Designing a minibinder against a Persicobacteraceae shikimate kinase

The target is shikimate kinase from Persicobacteraceae, an enzyme of the pathway that makes aromatic amino acids. The site spans a helix near its N-terminus, its last helix and the tail that follows, with a few nearby loop residues. All structures and binding effects described here are computed predictions, not experimental measurements.

Target sequence: MRNKKIFLMGMPSSGKTTLGKRVAPVLNLPFLDLDHVIEQSEGMSIPDIFKEKGEDYFRKTEARLLREVTEKEDMFLLSCGGGTPCYHDGIDFMNGHGLTVFIDVPAEELTKRMVGRGTETRPLFTGMETTRLLNELRERIDTRLPHYSKAKIQIKGESIDPEMVLGAILDEEYPAID

Starting design, a 67-residue minibinder: MEDLLIAAFERLMRKLIRHGARMSARNRERIKTELRRQADALDAIATTPAGHAGVAETRRFLREWRP

Predicted starting complex, target first:
């Protein structure tokens, strides 16, 4: 393959981590999760980092560890955080070091996935809370989309499966016309 | 994993069949090298008839196909 480093990006609940775990072995690439790298490096969960150290600290740490992993590792498929492309020139950095893939799931489908984690007797979200969640996701996508749309590959859909991701990567890496 | 490997080499074999005569020799060889790797990977893990058939089909293609 021309690119030994592949970066998956997308909103939380887009499935990028699960898709990356399925696709990476087929491409003979180690799978890495940047959120896991951050939590291991800090010795605390990401929610606790935000709570105790703040967002500015988190974004600086995220940007630093993205660069350290990319420089240290020879090859990977990396699932990055939802904000990773959006801060400290993250998308431009990733585009300079490998193949970027945006898993573009609509806000309505993301909302369904997040709401569906509850049970019928103890739902995580009420109807008003579901509408609020949808609006928050739309606003966040609008803010992030200028960064996500710089990805070299963009895959849009409500039901994006590993074969779709794998096929898009193979088509980019092994074009019919070189 | 078997299904994704089968999908992967089927996609690349179709690309050689459809476009191979117009490709550079270097690009054809890059794709054939990846097909060989995928066949070896599937051979190492295959437990289904589809997996075993996929390995045999891909290896036959690599022996016989010419642009």
């Amino acid at each position: 393959m021309r690119n030994k480093k592949i970066f998956l990006m997308g909103m939380p609940s887009s499935g990028k981590t699960t898709l990356g775990k399925r696709v990476a072995p087929v491409l003979n690439l180690p799978f890495l999760d940047l959120d896991h790298v951050i939590e291991q490096s800090e010795g605390m969960s990401i929610p606790d980092i935000f709570k105790e150290k703040g967002e500015d600290y988190f974004r600086k740490t995220e940007a630093r560890l993205l660069r350290e992993v990319t420089e240290k590792e020879d090859m990977f498929l990396l699932s990055c955080g939802g904000g990773t492309p959006c801060y400290h020139d993250g998308i431009d950095f990733m585009n300079g070091h490998g193949l970027t893939v945006f898993i573009d799931v609509p806000a309505e489908e993301l909302t369904k996935r997040m709401v569906g984690r509850g049970t019928e007797t103890r739902p995580l979200f009420t109807g008003m809370e579901t509408t609020r969640l949808l609006n928050e996701l739309r606003e966040r996508i609008d803010t992030r989309l200028p960064h996500y749309s710089k990805a070299k590959i963009q895959i849009k859909g409500e039901s994006i499966d590993p074969e779709m991701v794998l096929g898009a990567i193979l088509d980019e890496e092994y074009p019919a016309i070189d | 994993m078997e299904d994704l490997l089968i999908a992967a080499f089927e996609r690349l074999m179709r690309k050689l069949i459809r476009h191979g005569a117009r490709m550079s020799a270097r690009n054809r060889e890059r794709i054939k090298t990846e097909l060989r790797r995928q066949a070896d990977a599937l051979d190492a893990i295959a437990t289904t008839p589809a997996g075993h058939a996929g390995v045999a089909e891909t290896r036959r293609f690599l022996r016989e196909w010419r642009p």

At the start, the binder's first helix runs from target V26 and E163 past D171 to Y174 and A176. A loop and the second helix meet the target's tail, from Y174 to D178. Each mutant is made from the best design so far, the incumbent, and compared with it. Changes always refer to binder residues.

L5I gives a poorer predicted binder. Isoleucine at this first-helix position touches target V26, as leucine does, but binder M1 loses its own contact with V26. A side chain branched at the beta carbon may suit the helix less well, though the contacts do not settle the cause.

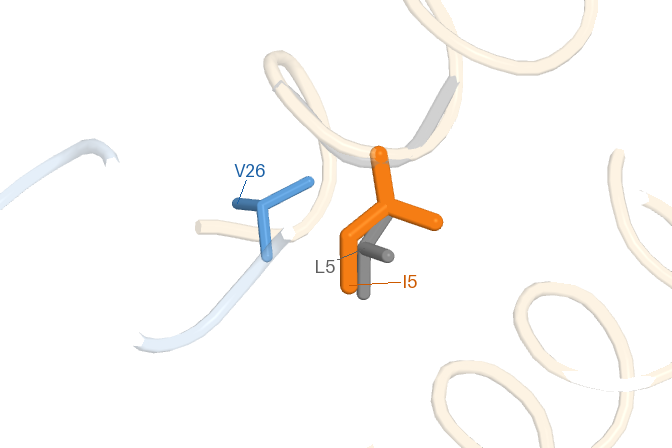
L5I beside target V26, with the old side chain in gray, the new one in orange and target residues in blue. Throughout, dashed lines are the polar contacts of just the one model drawn; some don't hold up in repeat predictions, and the text doesn't count them.

L42D is predicted to be very harmful. L42, in the second helix, has no steady contact with the target, yet the mutant cannot be placed with confidence. The leucine probably helps hold the binder's fold together, a job for which charged aspartate is badly suited.

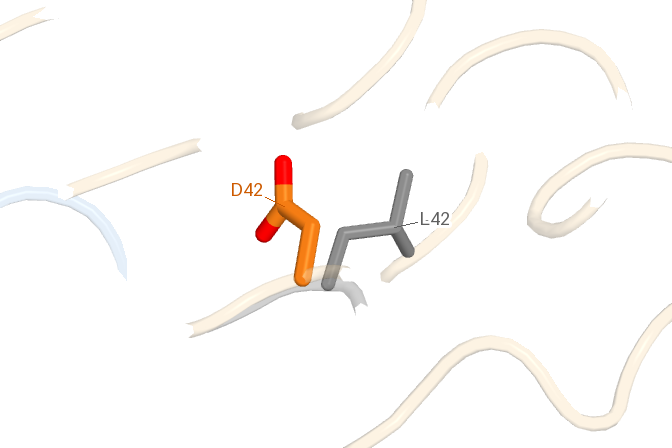
L42D overlaid on the earlier design's pose, with no target residue near enough to draw.

With N27A, predicted affinity falls sharply. N27, early in the second helix, hydrogen-bonds to the backbone of target P175 and rests against D178. Alanine still touches D178 but has no polar group to offer, so the missing hydrogen bond is the likely cost.

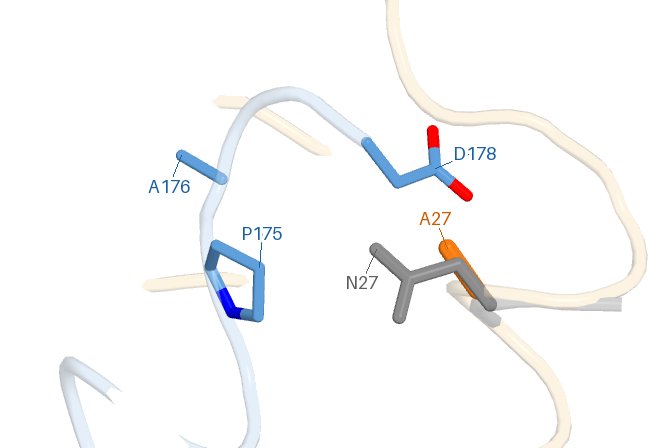
N27A with target P175, A176 and D178.

I31E comes out far behind in the prediction. I31, in the second helix, lies against the ring of target Y174, and with glutamate no reliable pose emerges. A carboxylate here presumably gives up water without finding a partner, while removing a nonpolar surface for the ring.

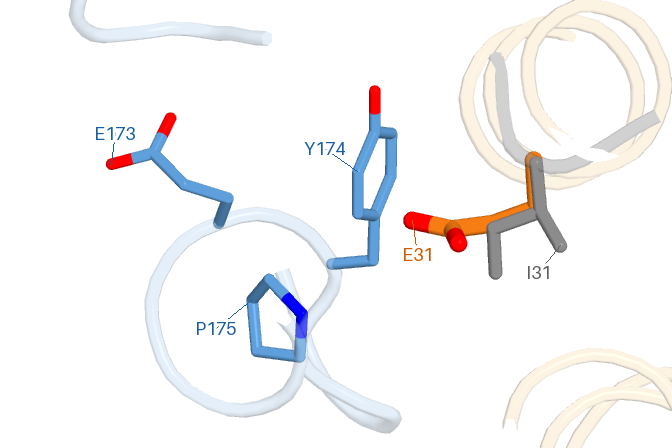
I31E overlaid on the earlier design's pose, with target E173, Y174 and P175.

N27H is a better predicted binder and becomes the incumbent. Histidine keeps the hydrogen bond to the target's P175 backbone and the contact with D178, and it also reaches Y174. In the binder's loop, the backbone of S24 gains a hydrogen bond to target D178. The imidazole seems to preserve the polar role of asparagine while covering more of the tail.

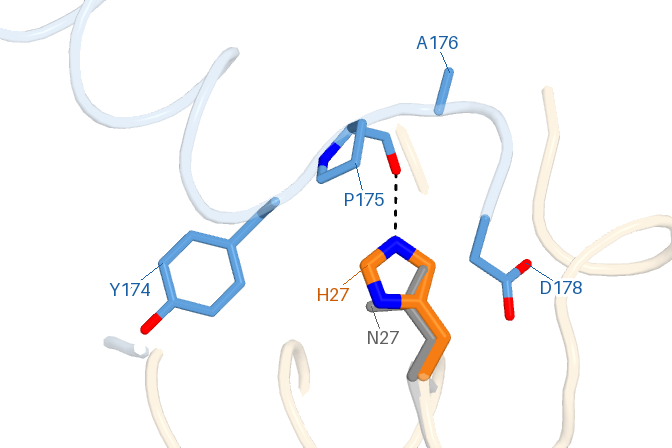
N27H with target Y174, P175, A176 and D178.

L5F+I17T is computed to be favorable, and both changes are carried forward. F5 takes over leucine's contact with target V26, while binder M1 and L4 lose theirs. Position 17, further along the first helix, has no steady target contact before or after. The phenyl ring may cover V26 well by itself, but neither change is tested alone, so the gain belongs to the pair.

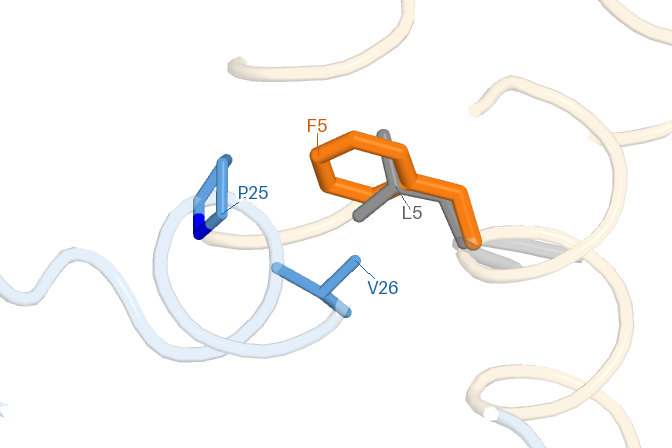
The L5F change with target P25 and V26.

A8I+L12M gives a much poorer predicted binder. In the first helix, A8 only grazes target V26, L166 and L170, whereas I8 presses on both leucines. M12 touches target Y174 as L12 does. Binder K15 gains contacts with the tail, but D3 and L4 lose target R22, and R11 loses its hydrogen bond to the target's G167 backbone. Extra bulk at position 8 may shift the helix, although methionine could also contribute.

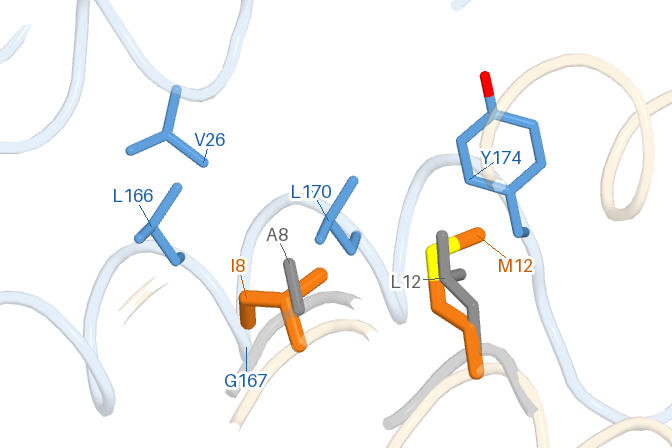
A8I+L12M with target V26, L166, G167, L170 and Y174.

Predicted affinity falls steeply with L4I+F5W. Near the start of the first helix, L4 touches target R22, P162, E163 and L166. I4 trades R22 and E163 for V23 and V26, and W5 extends from V26 to P25. Binder M1 loses target P25, and the salt bridge from binder D3 to target R22 disappears. The new shapes appear to reseat this end of the helix, but their effects cannot be separated.

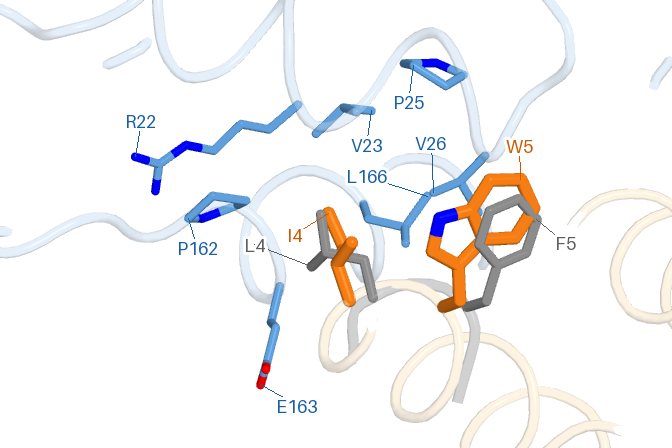
L4I+F5W with target R22, V23, P25, V26, P162, E163 and L166.

D3E is predicted to be harmless, scarcely differing from the incumbent, which keeps D3. The aspartate, in the first helix, forms a salt bridge with target R22, while the longer glutamate makes no steady contact. That bridge therefore seems dispensable, and its loss is unlikely to be the main fault in the two preceding mutants.

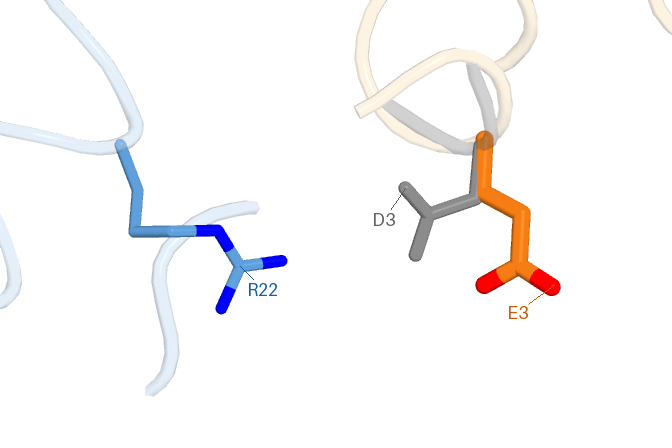
D3E with target R22.

M23S+H27Y is computed to be strongly unfavorable. Shortening loop residue M23 to serine removes its contact with target A176. Y27 still touches target Y174 and P175, but it leaves D178 and hydrogen-bonds to the backbone of Y174 instead of P175. Binder S24 loses its hydrogen bonds to D178, and binder E34 loses its bond to Y174. New contacts, from binder R11 and L12 to target L170 and from K15 to the Y174 backbone, apparently cannot compensate. Either change could be responsible.

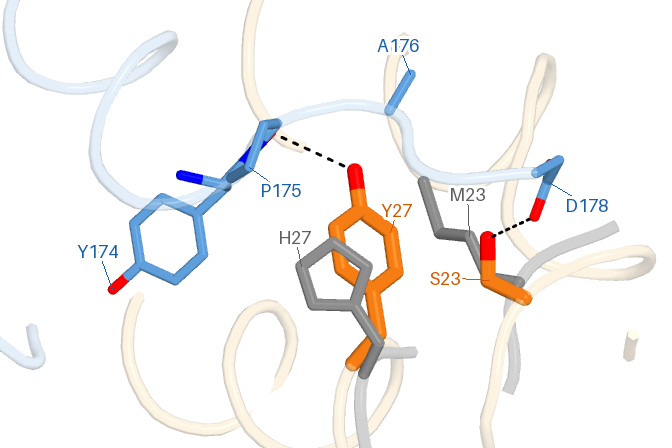
M23S+H27Y with target Y174, P175, A176 and D178.

H19E leaves predicted affinity about level, and H19 stays. Both side chains, late in the first helix, lie against target A176. This contact appears to need neither a ring nor a particular charge.

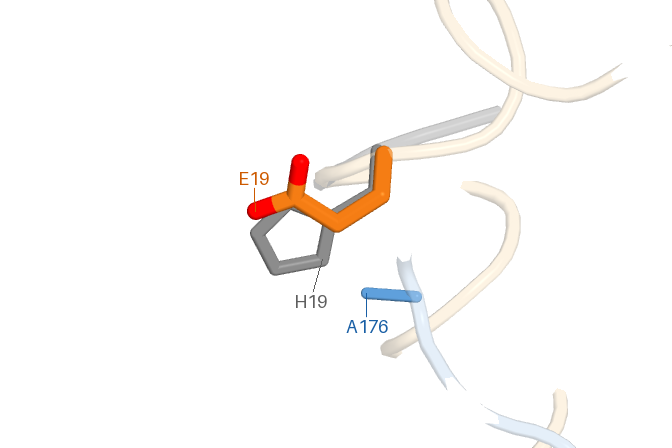
H19E with target A176.

For A7E, the result is a far poorer predicted binder. A7, in the first helix, sits against target E163, so the change puts one acid next to another. Binder D3 also ends up near E163. Charge repulsion, perhaps with crowding, probably outweighs a new contact between binder R11 and target L170.

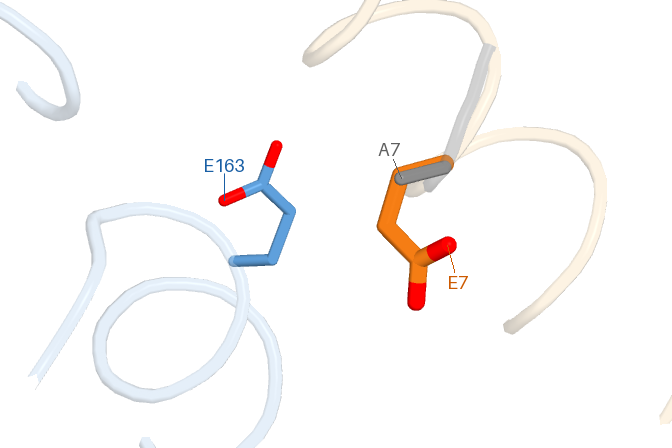
A7E with target E163.

H27R comes out behind in the prediction. Arginine keeps the hydrogen bond to the target's P175 backbone and adds a salt bridge to D178, but it no longer rests on Y174 or P175. Binder S24 loses its hydrogen bonds to D178, and binder K15 loses contact with Y174. The new charge pair seems to be worth less than the arrangement it displaces.

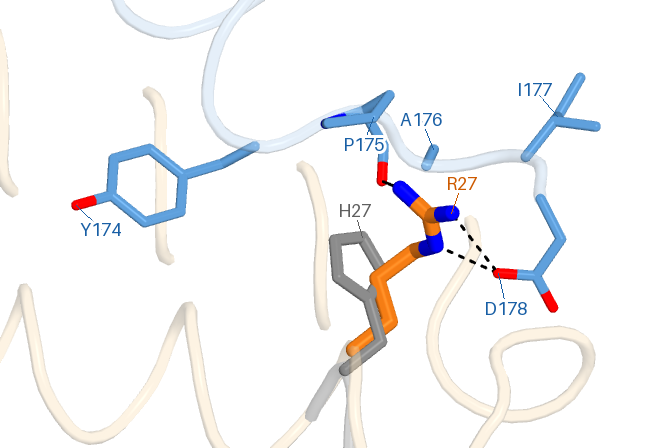
H27R with target Y174, P175, A176, I177 and D178.

A7R+A8P is predicted to be severely harmful. The original alanines face target E163 and the patch around L166 and L170, and without them the model finds no convincing placement. Arginine could in principle pair with E163, but proline lacks a backbone NH and tends to break helices. That makes P8 the likelier cause, without clearing R7.

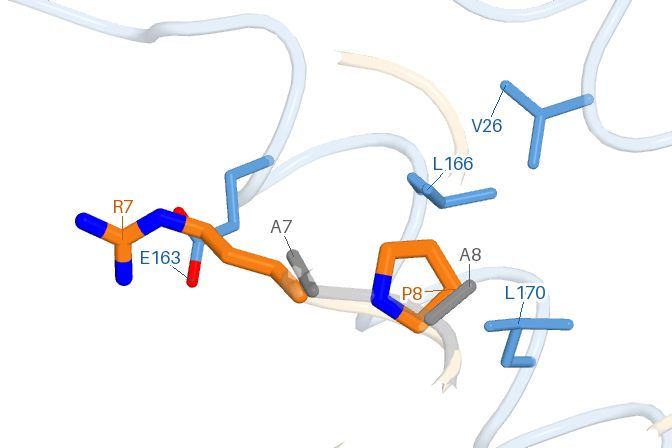
A7R+A8P overlaid on the earlier design's pose, with target V26, E163, L166 and L170.

Predicted affinity falls a long way with L12F. Phenylalanine keeps the first helix's contact with target Y174 and also reaches L170. However, binder E34 loses its hydrogen bond to Y174, and binder K15 gives up close packing with target D171 while gaining A176. The rigid ring may crowd the space around Y174, so that added nonpolar contact comes at its neighbors' expense.

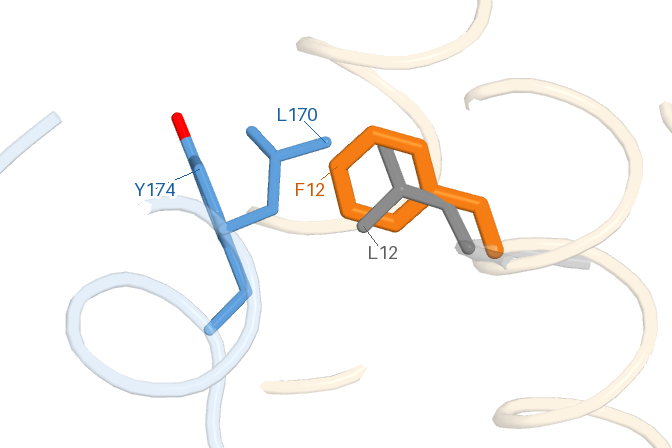
L12F with target L170 and Y174.

H19V is computed to be highly unfavorable. H19 lies against target A176, and the valine mutant has no trustworthy pose. Since glutamate is tolerated here, losing the ring cannot be the whole explanation. Short, beta-branched valine may weaken the end of the helix, but the contacts do not show why the effect is so large.

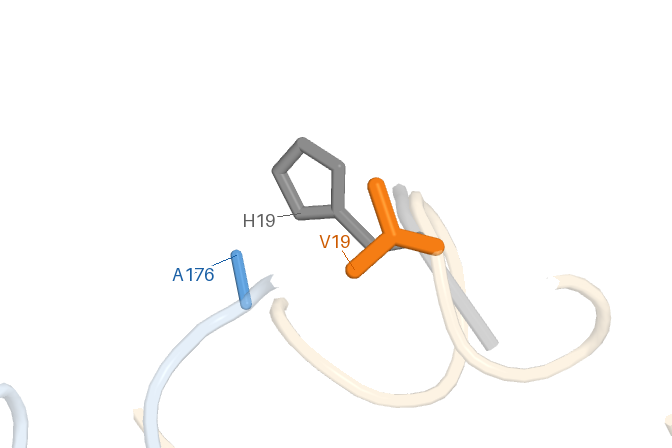
H19V overlaid on the earlier design's pose, with target A176.

Q38L comes out ahead in the prediction and is carried forward. Q38, in the second helix, only brushes target V26 and L170, and leucine brushes V26 alone. The gains lie elsewhere, as binder L4 regains target V26 and binder H19 reaches I177. A nonpolar, helix-favoring residue may improve the binder's own packing and so help seat the first helix.

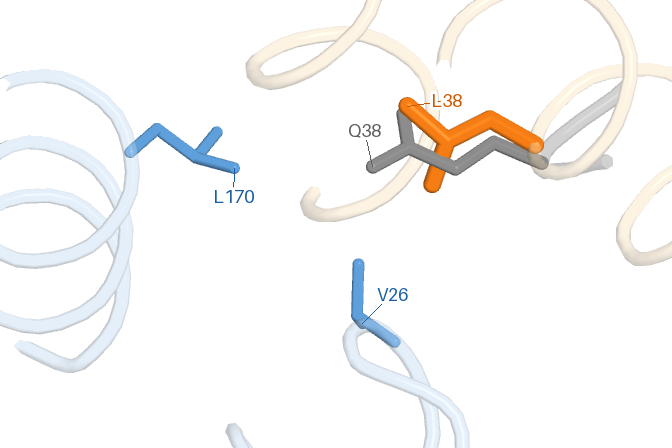
Q38L with target V26 and L170.

L4K+R37V is a much poorer predicted binder. In the incumbent, L4 fits among target R22, V26, P162 and E163, and R37 in the second helix hydrogen-bonds to the backbone of V26. The mutant yields no dependable complex. Lysine brings a charge into a partly nonpolar patch, and valine's side chain cannot donate a hydrogen bond, so either or both may be at fault.

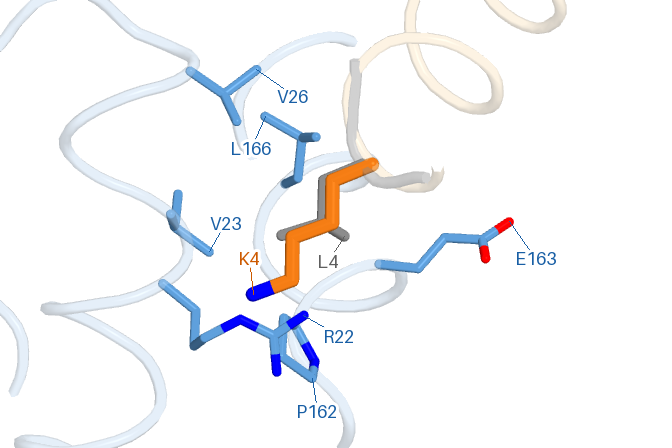
L4K+R37V overlaid on the earlier design's pose, with target R22, V23, V26, P162, E163 and L166.

The best design overall carries L5F+I17T+N27H+Q38L. It is a far better predicted binder than the start, and its interface is modelled with confidence.

Final sequence: MEDLFIAAFERLMRKLTRHGARMSARHRERIKTELRRLADALDAIATTPAGHAGVAETRRFLREWRP

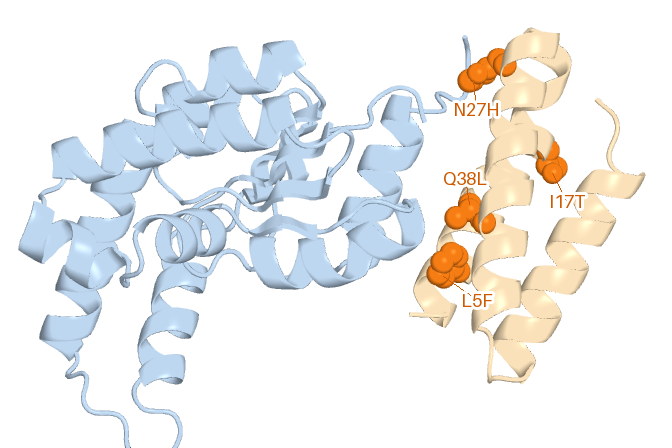
The final complex, with the target in pale blue, the binder in pale orange and side chains that differ from the start as orange spheres.

The predictions favor a binder that closely surrounds the target's tail. Around target Y174, that means moderately sized nonpolar side chains at binder L12 and I31, with a hydrogen bond from E34. Position 27 needs a donor for the target's P175 backbone. Histidine does best among the residues tried, touching Y174 while leaving binder S24 free to bond to D178. Binder M23 and H19 cover target A176, and glutamate can stand in at position 19.

Along the target's helices, the favored design has nonpolar L4 and F5 at target V26, small alanines at positions 7 and 8, and leucine at 38 on the edge of the interface. It also retains salt bridges from binder R11 and K15 to target D171 and the bond from R37 to the target's V26 backbone, though none of these residues is changed alone.

The predictions argue against acids at binder positions 7, 31 and 42, phenylalanine at 12, isoleucine at 5, valine at 19 and, probably, proline within the first helix. On this target, an extra contact or salt bridge tends not to pay when it disturbs the existing hydrogen bonds to Y174 and D178.